The target is a putative phage associated protein from Pseudomonadota, possibly a single domain of it.

Target sequence: MIDGQPITLGGREFVAPPVPFSCMRRFADVFEGRATPTVEVMADIVFAALKRNYPDLDQKVFEDECLDVGNLNLAFRAVMQASSAREAAPSGEA

Starting antibody Fv, numbered sequentially along each chain: VH: EVQLVESGGGLVQPGGSLRLSCAASGFTISSYSIHWVRQAPGKGLEWIGEIYAEYNYKNVHEKFKDRFTISVDKAKNSAYLQMNSLRAEDTAVYYCTREGEGLFLRFALDVWGQGTLVTVSS VL: DIQLTQSPSSLSASVGDRVTITCRASESYFGILPHFIQWYQQKPGKAPKLLIYALSSLQSGVPSRFSGSGSGTDFTLTISSLQPEDFATYYCQQLLFGGTFGQGTKLEIK

This is the structural model for those sequences.
Amino acid sequence: MIDGQPITLGGREFVAPPVPFSCMRRFADVFEGRATPTVEVMADIVFAALKRNYPDLDQKVFEDECLDVGNLNLAFRAVMQASSAREAAPSGEA
Amino acid sequence: EVQLVESGGGLVQPGGSLRLSCAASGFTISSYSIHWVRQAPGKGLEWIGEIYAEYNYKNVHEKFKDRFTISVDKAKNSAYLQMNSLRAEDTAVYYCTREGEGLFLRFALDVWGQGTLVTVSS
Amino acid sequence: DIQLTQSPSSLSASVGDRVTITCRASESYFGILPHFIQWYQQKPGKAPKLLIYALSSLQSGVPSRFSGSGSGTDFTLTISSLQPEDFATYYCQQLLFGGTFGQGTKLEIK
């Protein structure tokens, strides 16, 4: 499991890792500041990050049972915090 | 009407402890992220940390993590800031504040209490 | 930690002047940060008041003379025609990467 920010969504506990590079490429316009993220884009970013630690996580189930309008901001912040707080540590360090 | 009211400030000696309260009215405190922010006399705003009780989330700045604890009592609809090992530099007005409603206002602090003064003096 | 540095630290201006206050982030973190920048006004002895959220959106009840803009690591608050009631200290802030306030800009009216 990749280190990250602990968060509880829909009564389930997650560790939110940094966004994967493929996610940054898919949403390059958002990550480069050319576009404001929409609700759908924020949810997609959160899911892409969590999928790294939870490979069996189904997106429709996650969005139906874990995310809601009250916690999307918290989930997005956790993923962004994990992405920004990550040091340039060598592989194999905690 | 949505309100936050801080209480529990006062004079305390260095090394002492103090618990500040933040009473919420007009909304359920555990359904929002609640933040503590302080301001030393004549100085700027300093973020201490946050708690979002419904989602078991806390984030306290590393500067305060070993001395300050944030908690929520759902039954009393209140948040608390427990401060231990207090120092003179902890003298400040302490505010509790709430994130707003809606997608982007949930990244902003739109409801503020009036603050409570903590003085740490030898 | 992300740091927000405001300039100037203080500023004097006359009623009717256009005033610009700047806020600079220490890191650009993907370029996403601008959409999550807030500005607060604080008058002496009072709690801060939210003016602008999401870079440029005015909070309810805030006069249209206030505006926010920016990109990358550089953000600005502009008061298009300064009024006597705008004498205050202004803070930029973000909550995306932990919580951070700028150190503040004190606006004095001559």

Every structure and effect below is a computational prediction, with no experiment to confirm it.

Round 1 is light-chain Y29E, in CDR-L1, where the tyrosine rests against the target's S84. When Y29E is applied, predicted binding stays about the same, and the starting design remains the running best. The glutamate only grazes the target's R86, so the tyrosine's contact with S84 seems to be worth little.

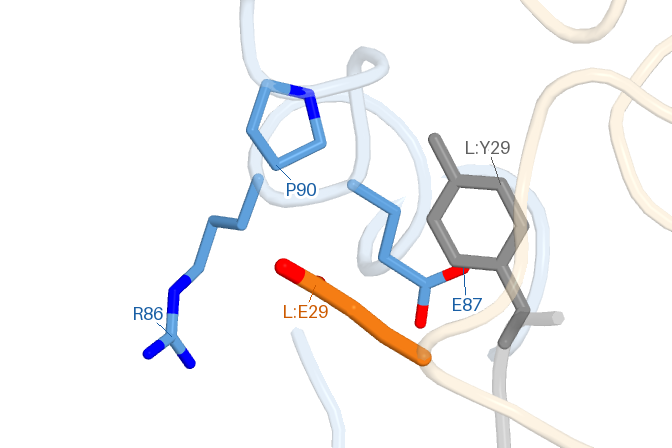
Light-chain Y29E near the target's R86, E87 and P90, with the old binder laid onto the new pose, the old side chain gray, the new one orange and target residues blue. Dashes in these pictures mark polar contacts in a single prediction; some don't hold up in repeat predictions, and the text doesn't count them.

Round 2 tries light-chain L96F in CDR-L3. The leucine sits against F76, R77 and M80 on a target helix. So here's the deal with this variant: it is predicted to bind worse, and it is dropped. Phenylalanine keeps all three contacts and adds a backbone hydrogen bond to the target's Q81, but heavy-chain E99 and R106 lose their hydrogen bonds to the target's N73. The larger side chain may nudge the neighboring loop out of place.

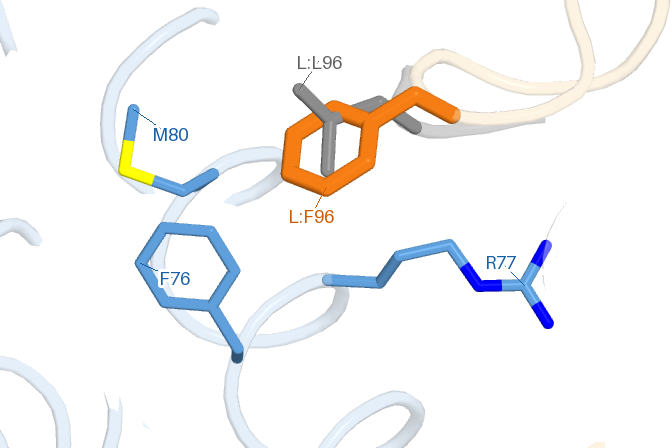
Light-chain L96F with the target's F76, R77 and M80.

Round 3 is light-chain H35F. This CDR-L1 histidine lies along the target's A35, T36 and P37 loop, hydrogen bonding to T36 and the backbone of A35. Predicted affinity after H35F: improved. The variant becomes the running best. Phenylalanine gives up both hydrogen bonds, but covers the same residues and reaches the target's G33 too. This loop appears to reward a broad nonpolar face more than polar partners.

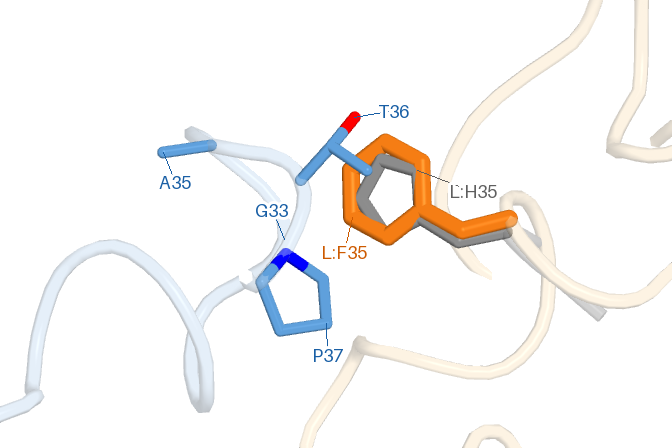
Light-chain H35F with the target's G33, A35, T36 and P37.

Round 4 combines heavy-chain Y52L + light-chain E27I. The CDR-H2 tyrosine touches the target's L74, and the CDR-L1 glutamate hydrogen bonds to the target's S91. On the matter of this pair, modelled binding suffers, and neither swap is kept. Leucine still meets L74, while isoleucine finds no lasting partner. The cost could come from the missing ring, the missing hydrogen bond or both.

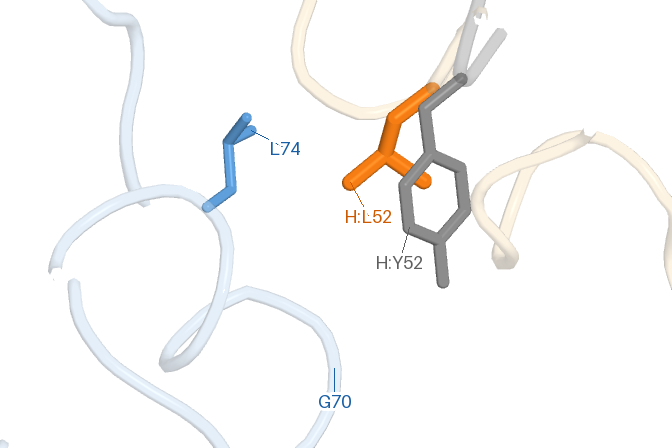
Heavy-chain Y52L with the target's G70 and L74.

Round 5 is light-chain G98H, at a CDR-L3 glycine that just brushes the target's Q81. When G98H is applied, binding is expected to weaken, so the glycine stays. Histidine reaches the target's A89, but nearby light-chain L96 loses a backbone hydrogen bond to Q81. The loop may need glycine's small size or backbone freedom.

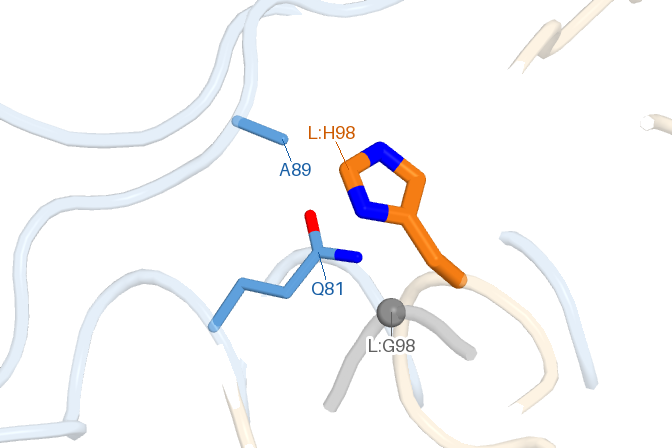
Light-chain G98H with the target's Q81 and A89.

Round 6 tries light-chain F30N in CDR-L1, where the ring nestles against the target's M24, F31 and S83. This variant is predicted to bind far worse and is discarded. Asparagine holds no stable contact with the target. A short polar amide is probably a poor substitute for a ring covering methionine and phenylalanine.

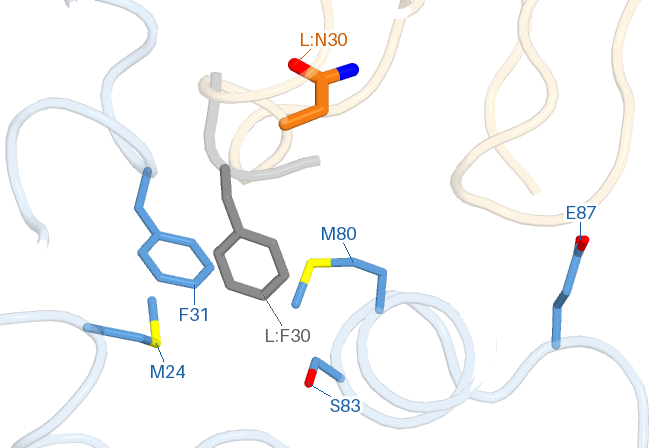
Light-chain F30N with the target's M24, F31, M80, S83 and E87.

Round 7 is heavy-chain R106F, replacing a CDR-H3 arginine that leans on the target's N73. Computed affinity after R106F: reduced. The running best keeps its arginine. Phenylalanine leaves N73 and only skims the target's T36, P37 and M42, while light-chain L96 and F97 lose contact with the target's F76 and M80, respectively. The ring seems to disturb existing packing without finding a good seat of its own.

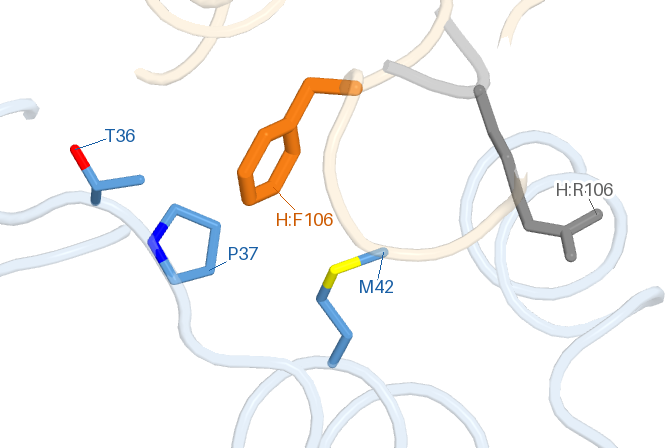
Heavy-chain R106F near the target's T36, P37 and M42, with the old binder laid onto the new pose.

Round 8 tries heavy-chain Y57V, at another CDR-H2 tyrosine touching the target's L74. As for Y57V, predicted binding suffers, and the swap is set aside. Valine still touches L74, and light-chain L96 loses its backbone hydrogen bond to the target's Q81. The contacts explain little here, though a small branched side chain presumably covers less surface than the ring.

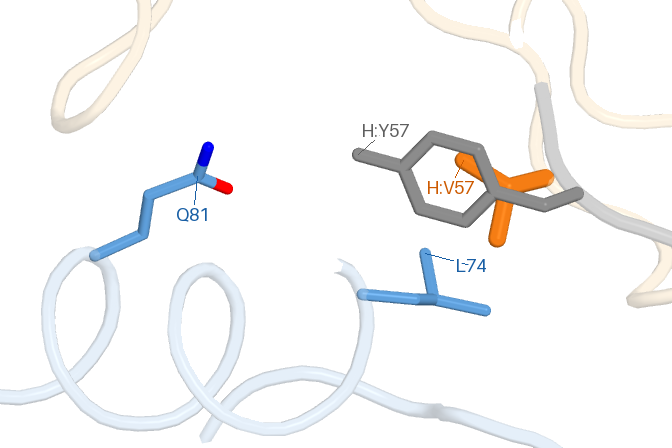
Heavy-chain Y57V with the target's L74 and Q81.

Round 9 is light-chain P34K. This CDR-L1 proline has no consistent contact with the target. When P34K is applied, modelled binding strengthens, and the swap joins H35F in the running best. Lysine lies against the target's G33 and hydrogen bonds to its backbone. Nearby, light-chain I32 trades some packing for a backbone-to-backbone hydrogen bond with the target's F31. The gain may come from lysine's reach and donor group, from freeing the loop of proline's constraint, or from both.

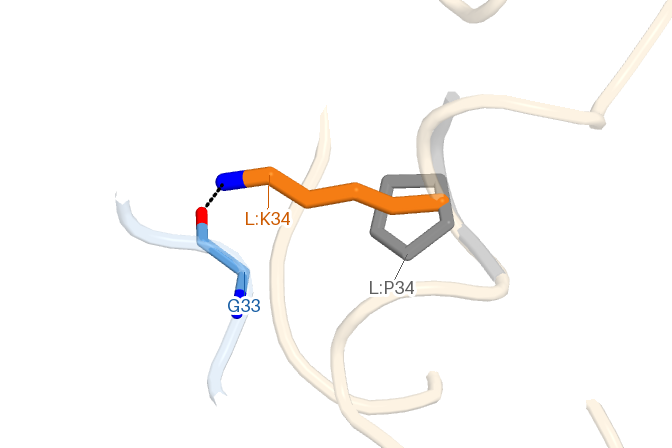
Light-chain P34K with the target's G33.

Round 10 tries light-chain F36E, at a CDR-L1 ring that sits among the target's P37, M42 and F76. So here's the deal with F36E: its predicted binding is far worse, and it goes no further. Glutamate makes no lasting contact, and the binder shifts on the target. Burying a charge in this nonpolar patch would cost it its water with no partner in return, which likely explains the move.

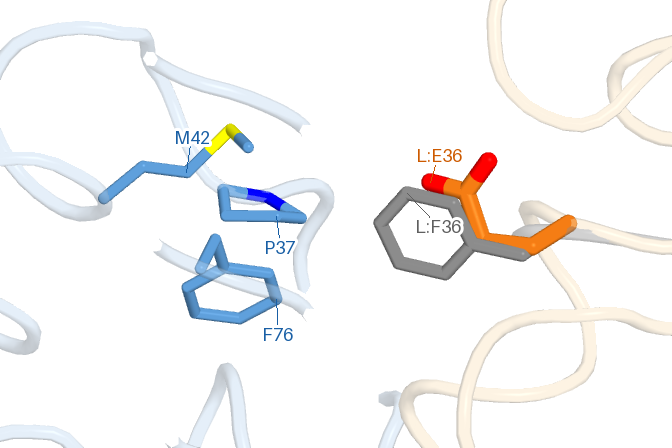
Light-chain F36E with the target's P37, M42 and F76.

Round 11 is heavy-chain Y52P. In the running best, this tyrosine touches the target's L74 and hydrogen bonds to the backbone of G70. Predicted affinity after Y52P: reduced. The tyrosine stays. Proline keeps the L74 contact but not the hydrogen bond, and heavy-chain Y55 and Y57 both lose some packing. Proline may lack the shape to support these CDR-H2 neighbors.

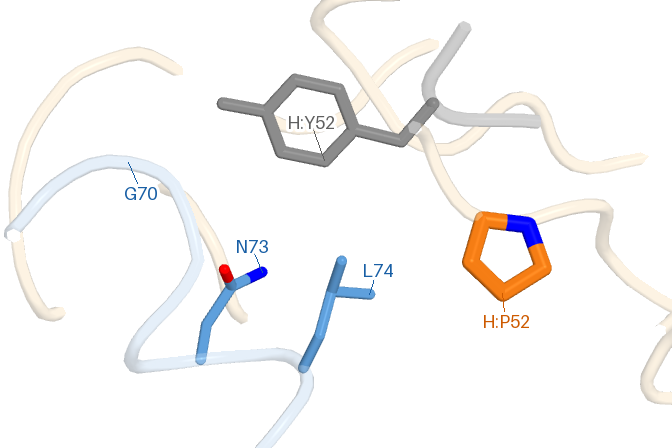
Heavy-chain Y52P with the target's G70, N73 and L74.

Round 12 tries heavy-chain Y52M, starting from the same tyrosine contacts with the target's G70 and L74. On the matter of Y52M, computed binding suffers, and the running best is unchanged. Methionine touches only L74. Heavy-chain Y55 leaves the target's D68 and G70 and forms a backbone hydrogen bond with T8 on a target strand. A flexible nonpolar chain apparently cannot stand in for the aromatic ring, even with L74 still in reach.

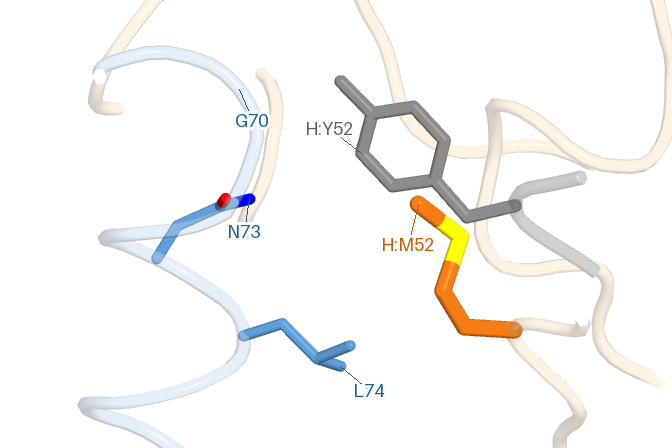
Heavy-chain Y52M with the target's G70, N73 and L74.

Round 13 is light-chain F97Q in CDR-L3, where the ring rests on the target's M80 and S84. When F97Q is applied, binding is expected to weaken sharply, so the swap is dropped. Glutamine touches the target's Q81 instead, and light-chain I32 loses its backbone hydrogen bond to the target's F31. Nonpolar cover over M80 looks like an anchor that an amide cannot provide.

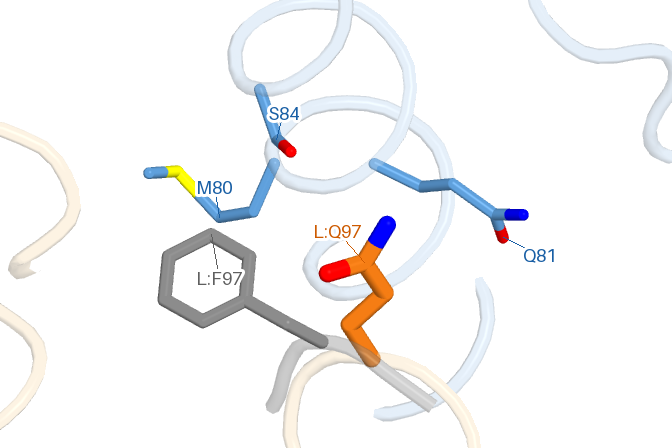
Light-chain F97Q with the target's M80, Q81 and S84.

Round 14 tries light-chain F35I, at the phenylalanine spanning the target's G33, A35, T36 and P37. This variant is predicted to bind far worse, and phenylalanine is retained. Isoleucine leaves the loop for the target's F76, and the binder settles in a different position. Histidine and phenylalanine both lie along that loop, so a flat ring seems to matter beyond nonpolar character alone.

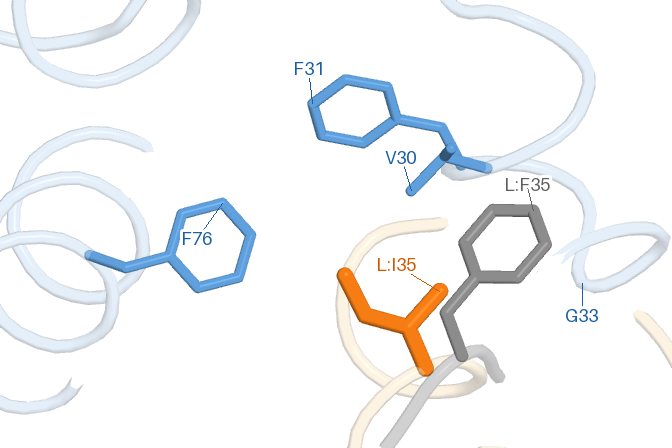
Light-chain F35I near the target's V30, F31, G33 and F76, with the old binder laid onto the new pose.

Round 15 is heavy-chain Y52H, again replacing the tyrosine that meets the target's L74 and the backbone of G70. Modelled affinity after Y52H: improved. The swap enters the running best alongside light-chain H35F + P34K. Histidine keeps L74 and loses the G70 hydrogen bond, which is evidently dispensable. Heavy-chain S33 gains a hydrogen bond to the target's R77, and heavy-chain Y55 and N56 both bond to the target's T8. Methionine also brings the Y55 bond, so that alone cannot explain the gain. A compact aromatic ring may give the flat shape that leucine, proline and methionine lack while letting the loop settle closer to the strand.

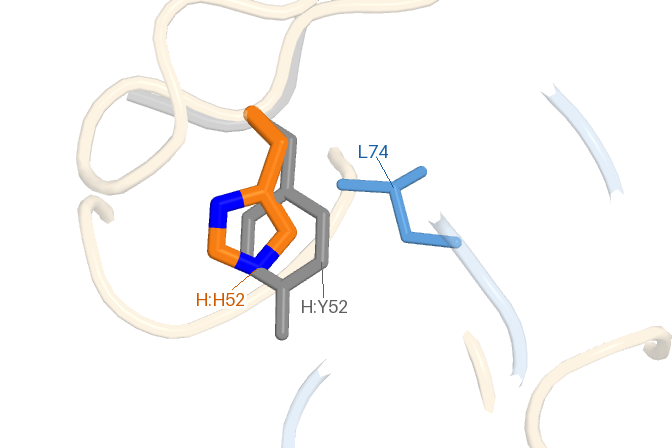
Heavy-chain Y52H beside the target's L74, with the old binder laid onto the new pose.

Round 16 combines heavy-chain F107K + light-chain Y29K. The CDR-H3 phenylalanine contacts the target's N73, F76 and R77, while the tyrosine now only grazes the target's F31. With this pair, predicted binding improves, and both swaps are carried forward. Heavy-chain K107 keeps only N73, and light-chain K29 has no stable partner. Elsewhere in CDR-H3, L103 gains contact with the target's V69, and F104 with P37 and T38, though the new hydrogen bonds from heavy-chain S33 and N56 disappear. Repacking of CDR-H3 may be the benefit, but neither swap is tested alone, so neither can take the credit.

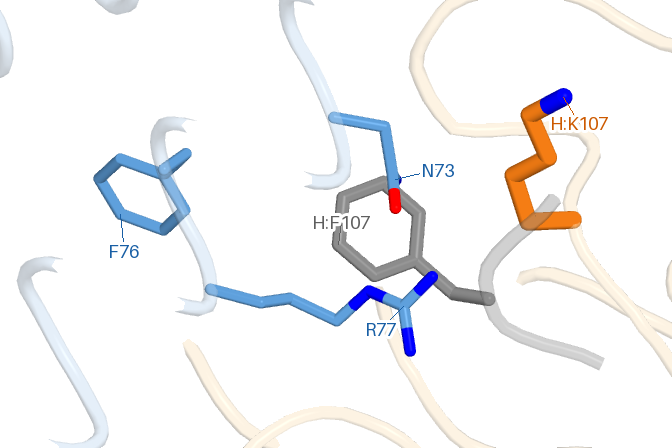
Heavy-chain F107K with the target's N73, F76 and R77.

The best design overall carries heavy-chain Y52H + F107K and light-chain Y29K + P34K + H35F. It is predicted to bind far better than the starting design, and its interface is modelled with confidence.

Final sequence: VH: EVQLVESGGGLVQPGGSLRLSCAASGFTISSYSIHWVRQAPGKGLEWIGEIHAEYNYKNVHEKFKDRFTISVDKAKNSAYLQMNSLRAEDTAVYYCTREGEGLFLRKALDVWGQGTLVTVSS VL: DIQLTQSPSSLSASVGDRVTITCRASESKFGILKFFIQWYQQKPGKAPKLLIYALSSLQSGVPSRFSGSGSGTDFTLTISSLQPEDFATYYCQQLLFGGTFGQGTKLEIK

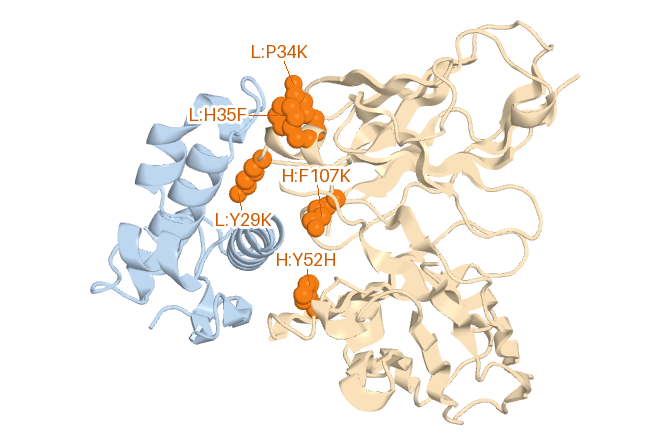
The whole final complex, with the target pale blue, the binder pale orange and the side chains that differ from the start as orange spheres.

The predictions favor a binder that covers this target's nonpolar surface with light-chain rings: F30 against the target's M24 and F31, F36 against F76, and F97 against M80. Polar or charged swaps at these positions bring large predicted losses. Light-chain position 35 does best with a flat nonpolar ring along the target's A35 to P37 loop, and position 34 with a lysine that reaches the backbone of G33. Leucine is preferred to phenylalanine at light-chain 96 and glycine to histidine at 98, while position 29 tolerates a charge.

On the heavy chain, the predictions favor aromatic side chains around the target's L74, with histidine at 52 and tyrosine at 57, and arginine over phenylalanine at 106. The salt bridges from heavy-chain E50 and E99 to the target's R77, and the contact of heavy-chain F104 with the target's M42, appear in both the starting and final designs, though no swap tests them. The changes to avoid are polar groups on the nonpolar patches, aliphatic replacements for the rings at light-chain 35 and heavy-chain 52 and 57, and extra bulk at light-chain 96 and 98.